Scientist: The target is the DUF1902 domain-containing protein from Geobacter sp., with this sequence: MKDDRLVYSAEQQINDEHYCISVYCRSDGRHYAKTFLSETDIIINDGSSLEEVLRIHRDLLPLAVTSRRSREILRSPRQELQEA

The starting nanobody, numbered sequentially along its chain, is: QVQLVESGGGLVQPGGSLRLSCAASGFTFTDYGLYWVRQAPGKGPEWLSHMAARSGYTKYTDSVKGRFTISRDNAKNTLYLQMNSLKPDDTAVYYCVAEKGGEPVIVYWGQGTQVTVSS

A model of the two together, with the target as the first chain:
């Protein structure tokens, strides 16, 4: 039922691994880029256009990928994976 | 549309202080755990501090413990980092990061603000 349309795909190599960047366009014309770091861990960046969101996402994805474990270690126990 | 916008960076002398802000919009701020992360030139990202979403429980890495203080103002949808006793080694781009738990965990990053500590 999601009406978001996949409008662009690319790969980015970080530390000898490839990560897929998928860019979607919402019905209101806004865009977001999405990458699965794992099945349970996603980075998303919003933007007003394909060009903008892709630039933002490519700048930030290496940081997110290379520090994922450090994020998990620092996470407070009460915030851990948001036990709910 | 989700946005995280850092501000408050700049040039400061060793021993000085700065307060960074991260203005958030486009999501329910109180549902997100929040982090400060920095990247110094030629180094990997260093995760400095975390504040839990609801409880406000905080945790710091050893390199900044006692010098930096994370805080949030939910009425203003803003995260802060008070940085005291700054050292040249604190020179970096500082990012705020918002994390919503669940399956999957969803993460948003700001674009960063530069802090330079130099004579």

Colleague: All structures and binding effects here are computed predictions, not experimental measurements.

Scientist: What does K59->L in the binder's CDR2 do?

Colleague: The modelled interface deteriorates sharply. K59 lies against target L74 and hydrogen-bonds to the backbone of target I73, whereas with leucine the model cannot place the binder reliably. Leucine's side chain has no amino group to donate that bond, which may be the reason. The parent sequence stays as it is.

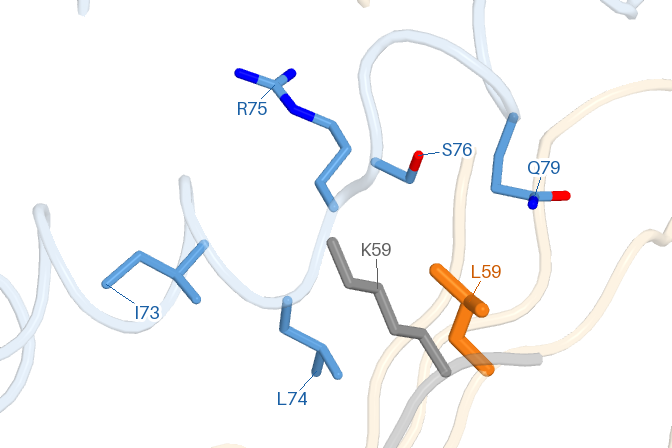
Binder mutation K59->L, with the old side chain in gray, the new one in orange, and target I73, L74, R75, S76 and Q79 in blue. Throughout, dashed lines are the polar contacts of just the one model drawn; the text follows the consensus of the predictions, so the two can differ.

Scientist: And K100->R, in CDR3?

Colleague: The candidate is about as likely to bind as before, by the model, and is not kept. Both side chains are positive, and neither holds a lasting contact with the target. Elsewhere, binder H50 loses some contact with target S76 while binder Q39 and E99 gain some packing, with no clear net effect.

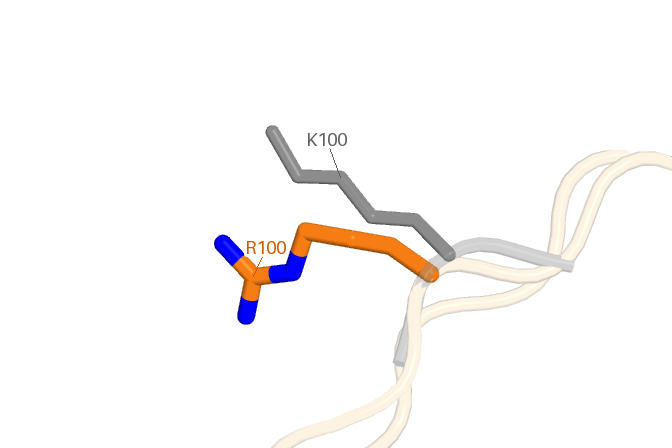
Binder mutation K100->R, with no target residue near enough to be drawn.

Scientist: What happens with G33->D in CDR1?

Colleague: This one is less likely to bind, by the model, so glycine stays. G33 only grazes target Q79, and aspartate only grazes target R75, forming no salt bridge. Binder H50 and K59 both lose hydrogen bonds to the target backbone, which suggests that the added side chain unsettles the neighboring CDR2.

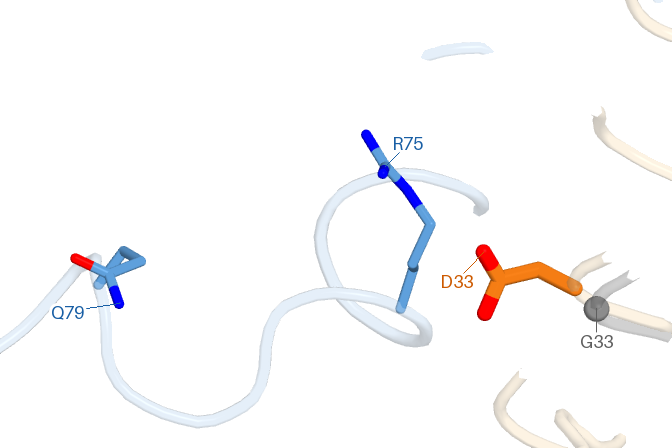
Binder mutation G33->D, shown with target R75 and Q79.

Scientist: How does V105->I in CDR3 fare?

Colleague: The modelled interface improves, and this candidate becomes the parent sequence. Either residue pairs its backbone with target T40 and I42, as neighboring strands do in a sheet, and both have the beta-branched shape that suits an extended chain. The new contacts lie elsewhere, with binder Q39 against target L63 and binder E99 against target R75. Those also appear with K100->R and G33->D, so they do not explain the gain by themselves.

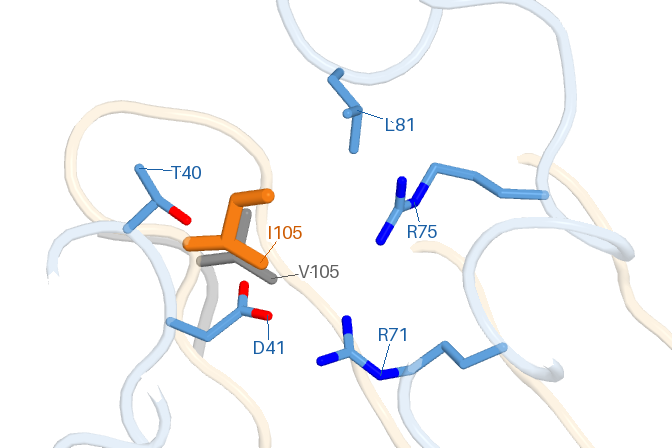
Binder mutation V105->I among target T40, D41, R71, R75 and L81.

Scientist: What about E99->D, also in CDR3?

Colleague: By the model, the candidate is far less likely to bind, and E99 is retained. Glutamate forms salt bridges with both R71 and R75 on a target helix. Aspartate merely brushes R75, and the binder shifts its position. The charge is the same but the side chain is one carbon shorter, so reach is probably what matters.

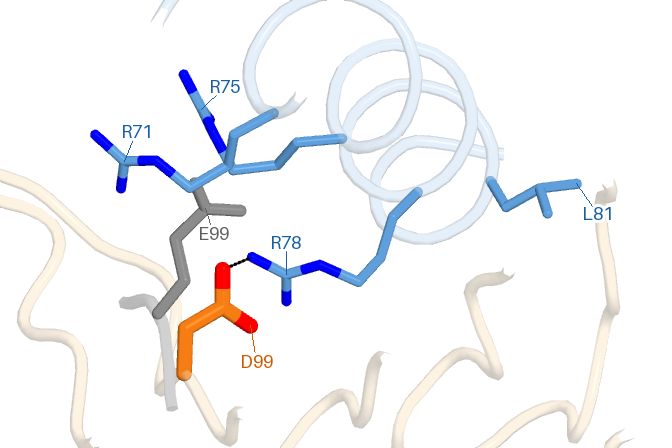
Binder mutation E99->D with target R71, R75, R78 and L81.

Scientist: What comes of V107->T, further along CDR3?

Colleague: It improves the modelled interface and joins the parent sequence. Threonine keeps valine's branched shape and its backbone pairing with target I42 and I44, and its hydroxyl adds a hydrogen bond to the I42 backbone. Binder W47 also gains hydrogen bonds with target S67 and S70. Adding polarity without changing shape plausibly suits this spot.

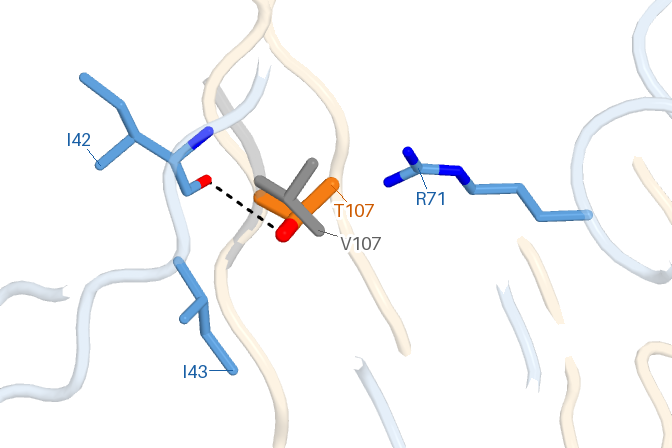
Binder mutation V107->T beside target I42, I43 and R71.

Scientist: With T107 in place, what does the reversal I105->V do?

Colleague: The modelled interface is essentially unchanged, and I105 stays. Backbone pairing with target T40 and I42 persists, although binder Y35 loses its contact with target R71. Isoleucine's earlier advantage does not show in this background.

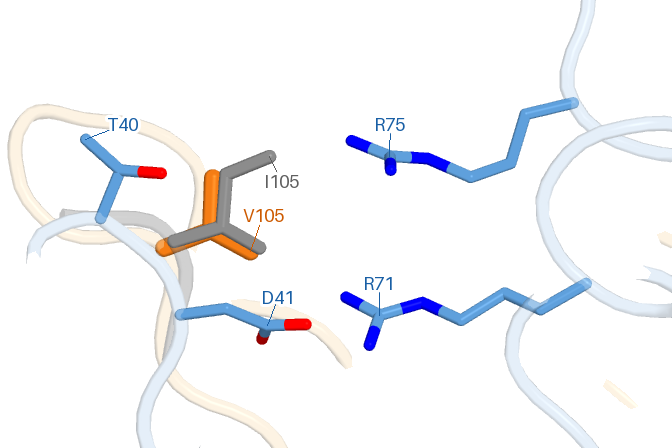
Binder mutation I105->V with target T40, D41, R71 and R75.

Scientist: And Y35->N, in CDR1?

Colleague: That makes the nanobody more likely to bind, by the model, and N35 is carried forward. Tyrosine rests against target R71, L74 and R75, while asparagine hardly reaches R75. Binder H50 now packs against R75 and binder P45 against target T66, though binder W47 loses a bond to the backbone of target S67. Removing the bulky ring may let the target helix settle better against the surrounding binder residues.

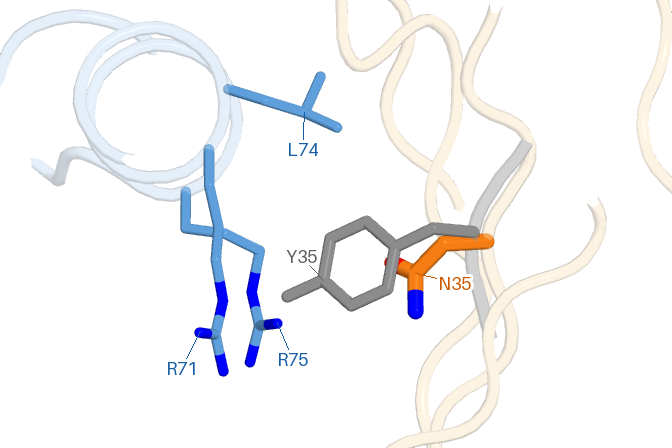
Binder mutation Y35->N next to target R71, L74 and R75.

Scientist: What is the effect of T107->D?

Colleague: The modelled interface deteriorates badly, so threonine remains. Aspartate gains salt bridges with target R68 and R71 and touches I43, but it also sits near the negative charge of target D41. Threonine's backbone pairing with target I44 is lost, as is the contact of binder W109 with target I43. Repulsion and poorer strand pairing seem to outweigh the salt bridges.

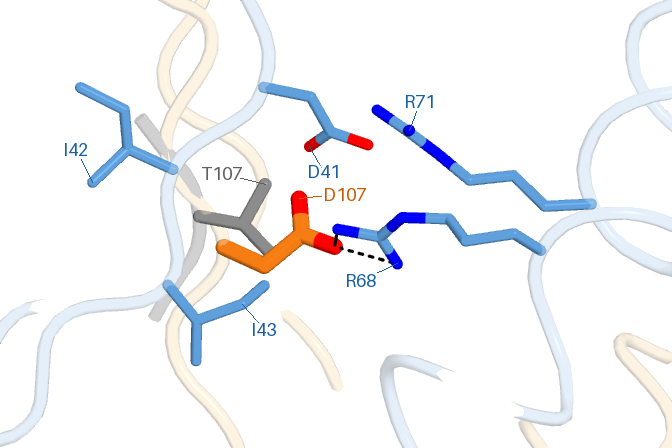
Binder mutation T107->D among target D41, I42, I43, R68 and R71.

Scientist: How does I105->V behave now that the parent sequence carries N35?

Colleague: Again the candidate is about equally likely to bind, by the model, and the parent sequence keeps I105. Both residues make the same backbone bonds to target T40 and I42, which do not require isoleucine's extra carbon.

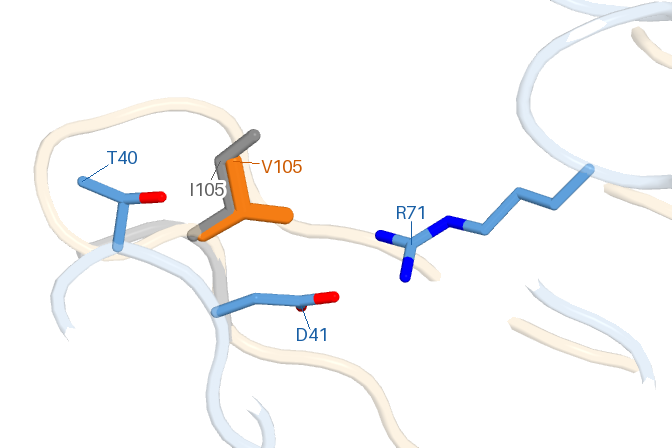
Binder mutation I105->V beside target T40, D41 and R71.

Scientist: And the same exchange next door, I106->V?

Colleague: It leaves the modelled interface about level and is not adopted. Valine lies against target I44 just as isoleucine does, so the smaller hydrophobic side chain appears sufficient. Binder K59 picks up a contact with target Q79, to no evident benefit.

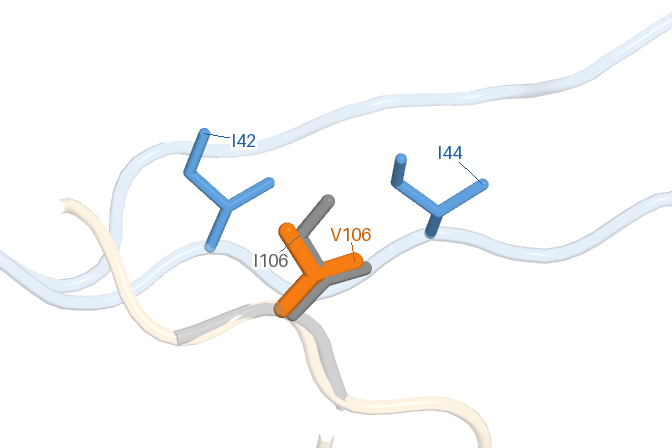
Binder mutation I106->V with target I42 and I44.

Scientist: What does Y57->T do in CDR2?

Colleague: The modelled interface holds steady, and Y57 stays. Tyrosine only skims target E80, and threonine has no consistent partner, so the ring seems to contribute little. Binder K59 loses its hydrogen bond to the backbone of target L74 without a noticeable cost.

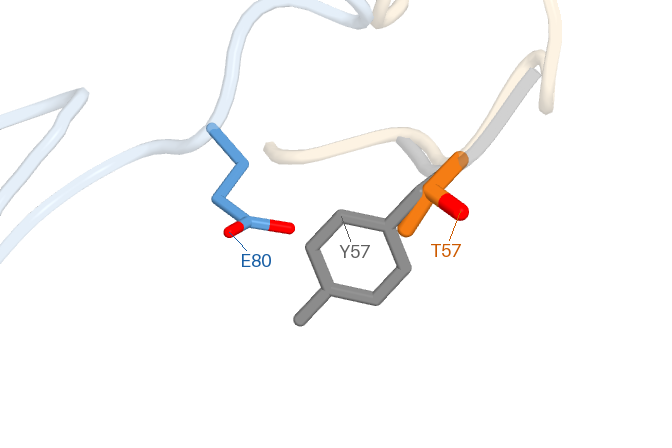
Binder mutation Y57->T, shown with target E80.

Scientist: Back in CDR3, how about T107->N?

Colleague: The candidate is much less likely to bind, by the model, and is dropped. Asparagine keeps the backbone pairing with target I42 and I44, touches I43, and hydrogen-bonds to D41, R68 and the I42 backbone, so the contacts do not explain the loss. Since it is neutral, charge repulsion cannot be the whole story at this position. One inference fits all four residues: the site prefers beta-branched valine or threonine to aspartate or asparagine, which favor strands less.

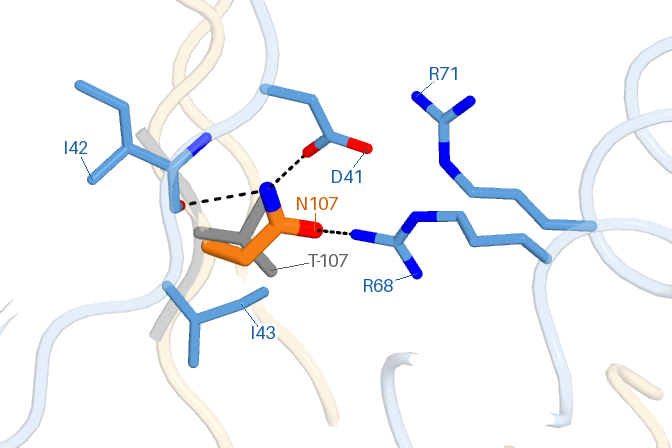
Binder mutation T107->N among target D41, I42, I43, R68 and R71.

Scientist: What follows from H50->D in CDR2?

Colleague: The modelled interface deteriorates greatly, and histidine is retained. H50 rests against target L74 and R75. Aspartate keeps the L74 contact and trades the R75 packing for a salt bridge, while binder W109 loses target I43. Perhaps the charge pair cannot repay the cost of losing the ring and stripping water from a carboxylate.

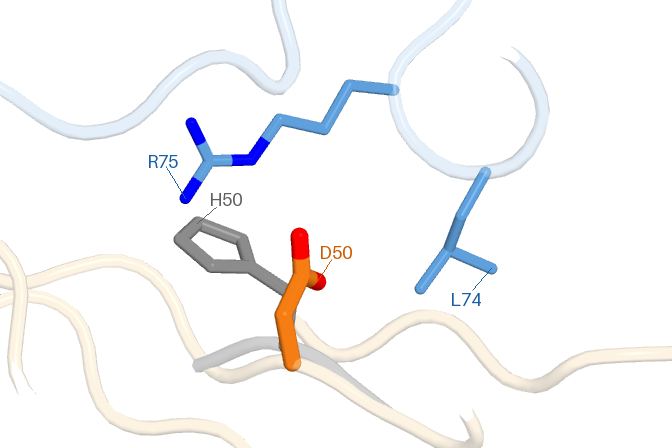
Binder mutation H50->D beside target L74 and R75.

Scientist: What about a larger ring in CDR2, with Y57->W?

Colleague: The modelled interface is much the same, and the parent sequence keeps tyrosine. Where Y57 lightly brushes target E80, tryptophan finds no lasting contact at all. With a smaller and a larger residue both making little difference, this position probably lies outside the working part of the interface.

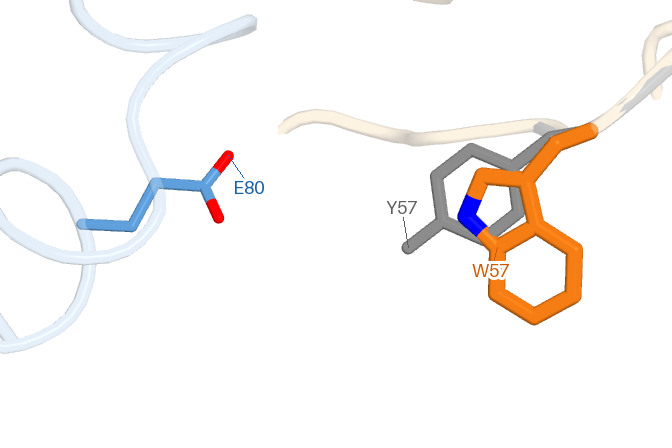
Binder mutation Y57->W, shown with target E80.

Scientist: And N35->D in CDR1?

Colleague: Binding becomes far less likely, by the model, so N35 stays. Both residues make only glancing contact with target R75, and no change in contacts accounts for the result. As they are nearly the same size, the charge is the likely cause, possibly because it is poorly accommodated in a sheltered position.

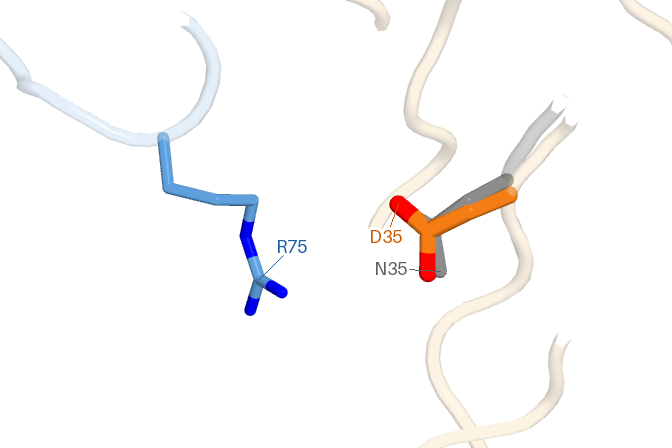
Binder mutation N35->D next to target R75.

Scientist: How does K59->W in CDR2 turn out?

Colleague: The modelled interface deteriorates severely, and lysine is kept. In this parent sequence, K59 hydrogen-bonds to the backbone of target L74 and R75, lies against L74 and E80, and forms a salt bridge with E80. Tryptophan preserves only the packing against L74, and binder W47, H50 and W109 lose contacts as well. Together with K59->L, this suggests that hydrophobic bulk cannot replace lysine's flexible chain and charged tip.

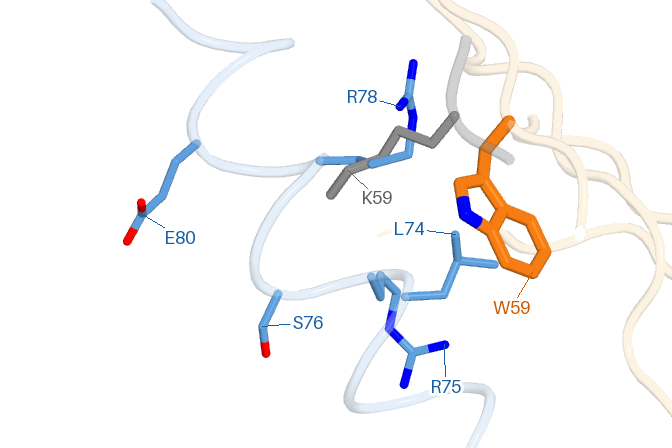
Binder mutation K59->W among target L74, R75, S76, R78 and E80.

Scientist: Which design comes out best overall?

Colleague: The one carrying Y35->N, V105->I and V107->T, which by the model is far more likely to bind than the starting nanobody. Its sequence is: QVQLVESGGGLVQPGGSLRLSCAASGFTFTDYGLNWVRQAPGKGPEWLSHMAARSGYTKYTDSVKGRFTISRDNAKNTLYLQMNSLKPDDTAVYYCVAEKGGEPIITYWGQGTQVTVSS

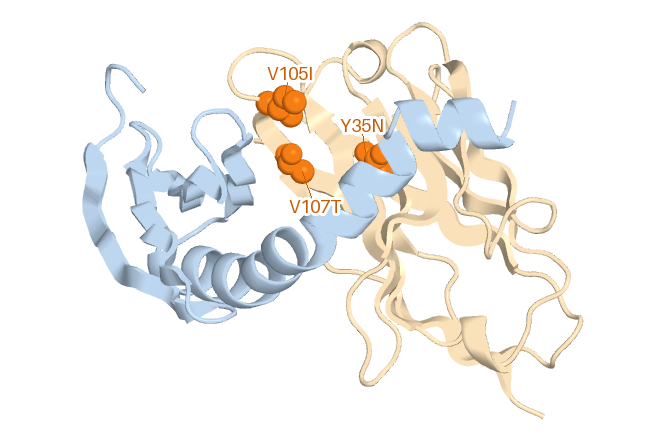
The whole final complex, with the target in pale blue, the binder in pale orange, and the changed side chains N35, I105 and T107 as orange spheres.

Scientist: So what does this target want from a binder?

Colleague: The predictions favor a CDR3 that runs as a strand alongside target T40 to I44. Beta-branched residues suit it, with isoleucine or valine at binder positions 105 and 106 and preferably threonine at 107. Binder P104 and Y108 add packing along that stretch, while framework P45, W47, Y95 and W109 cover the helical surface from target L60 to L74, though no candidate tests those residues.

Around target R71 to E80, the model favors long charged side chains in particular places: glutamate at binder position 99 to reach both R71 and R75, and lysine at 59 to meet the target backbone and E80. It also prefers histidine at binder position 50 and a small, neutral asparagine at 35, whereas the changes at 57 and 100 make little difference.

The predictions argue against shortening binder E99, making K59 hydrophobic, or putting asparagine at 107. They also argue against adding aspartate simply because target arginines are near. At binder positions 33, 35, 50 and 107 it worsens the modelled interface, even where a new salt bridge forms.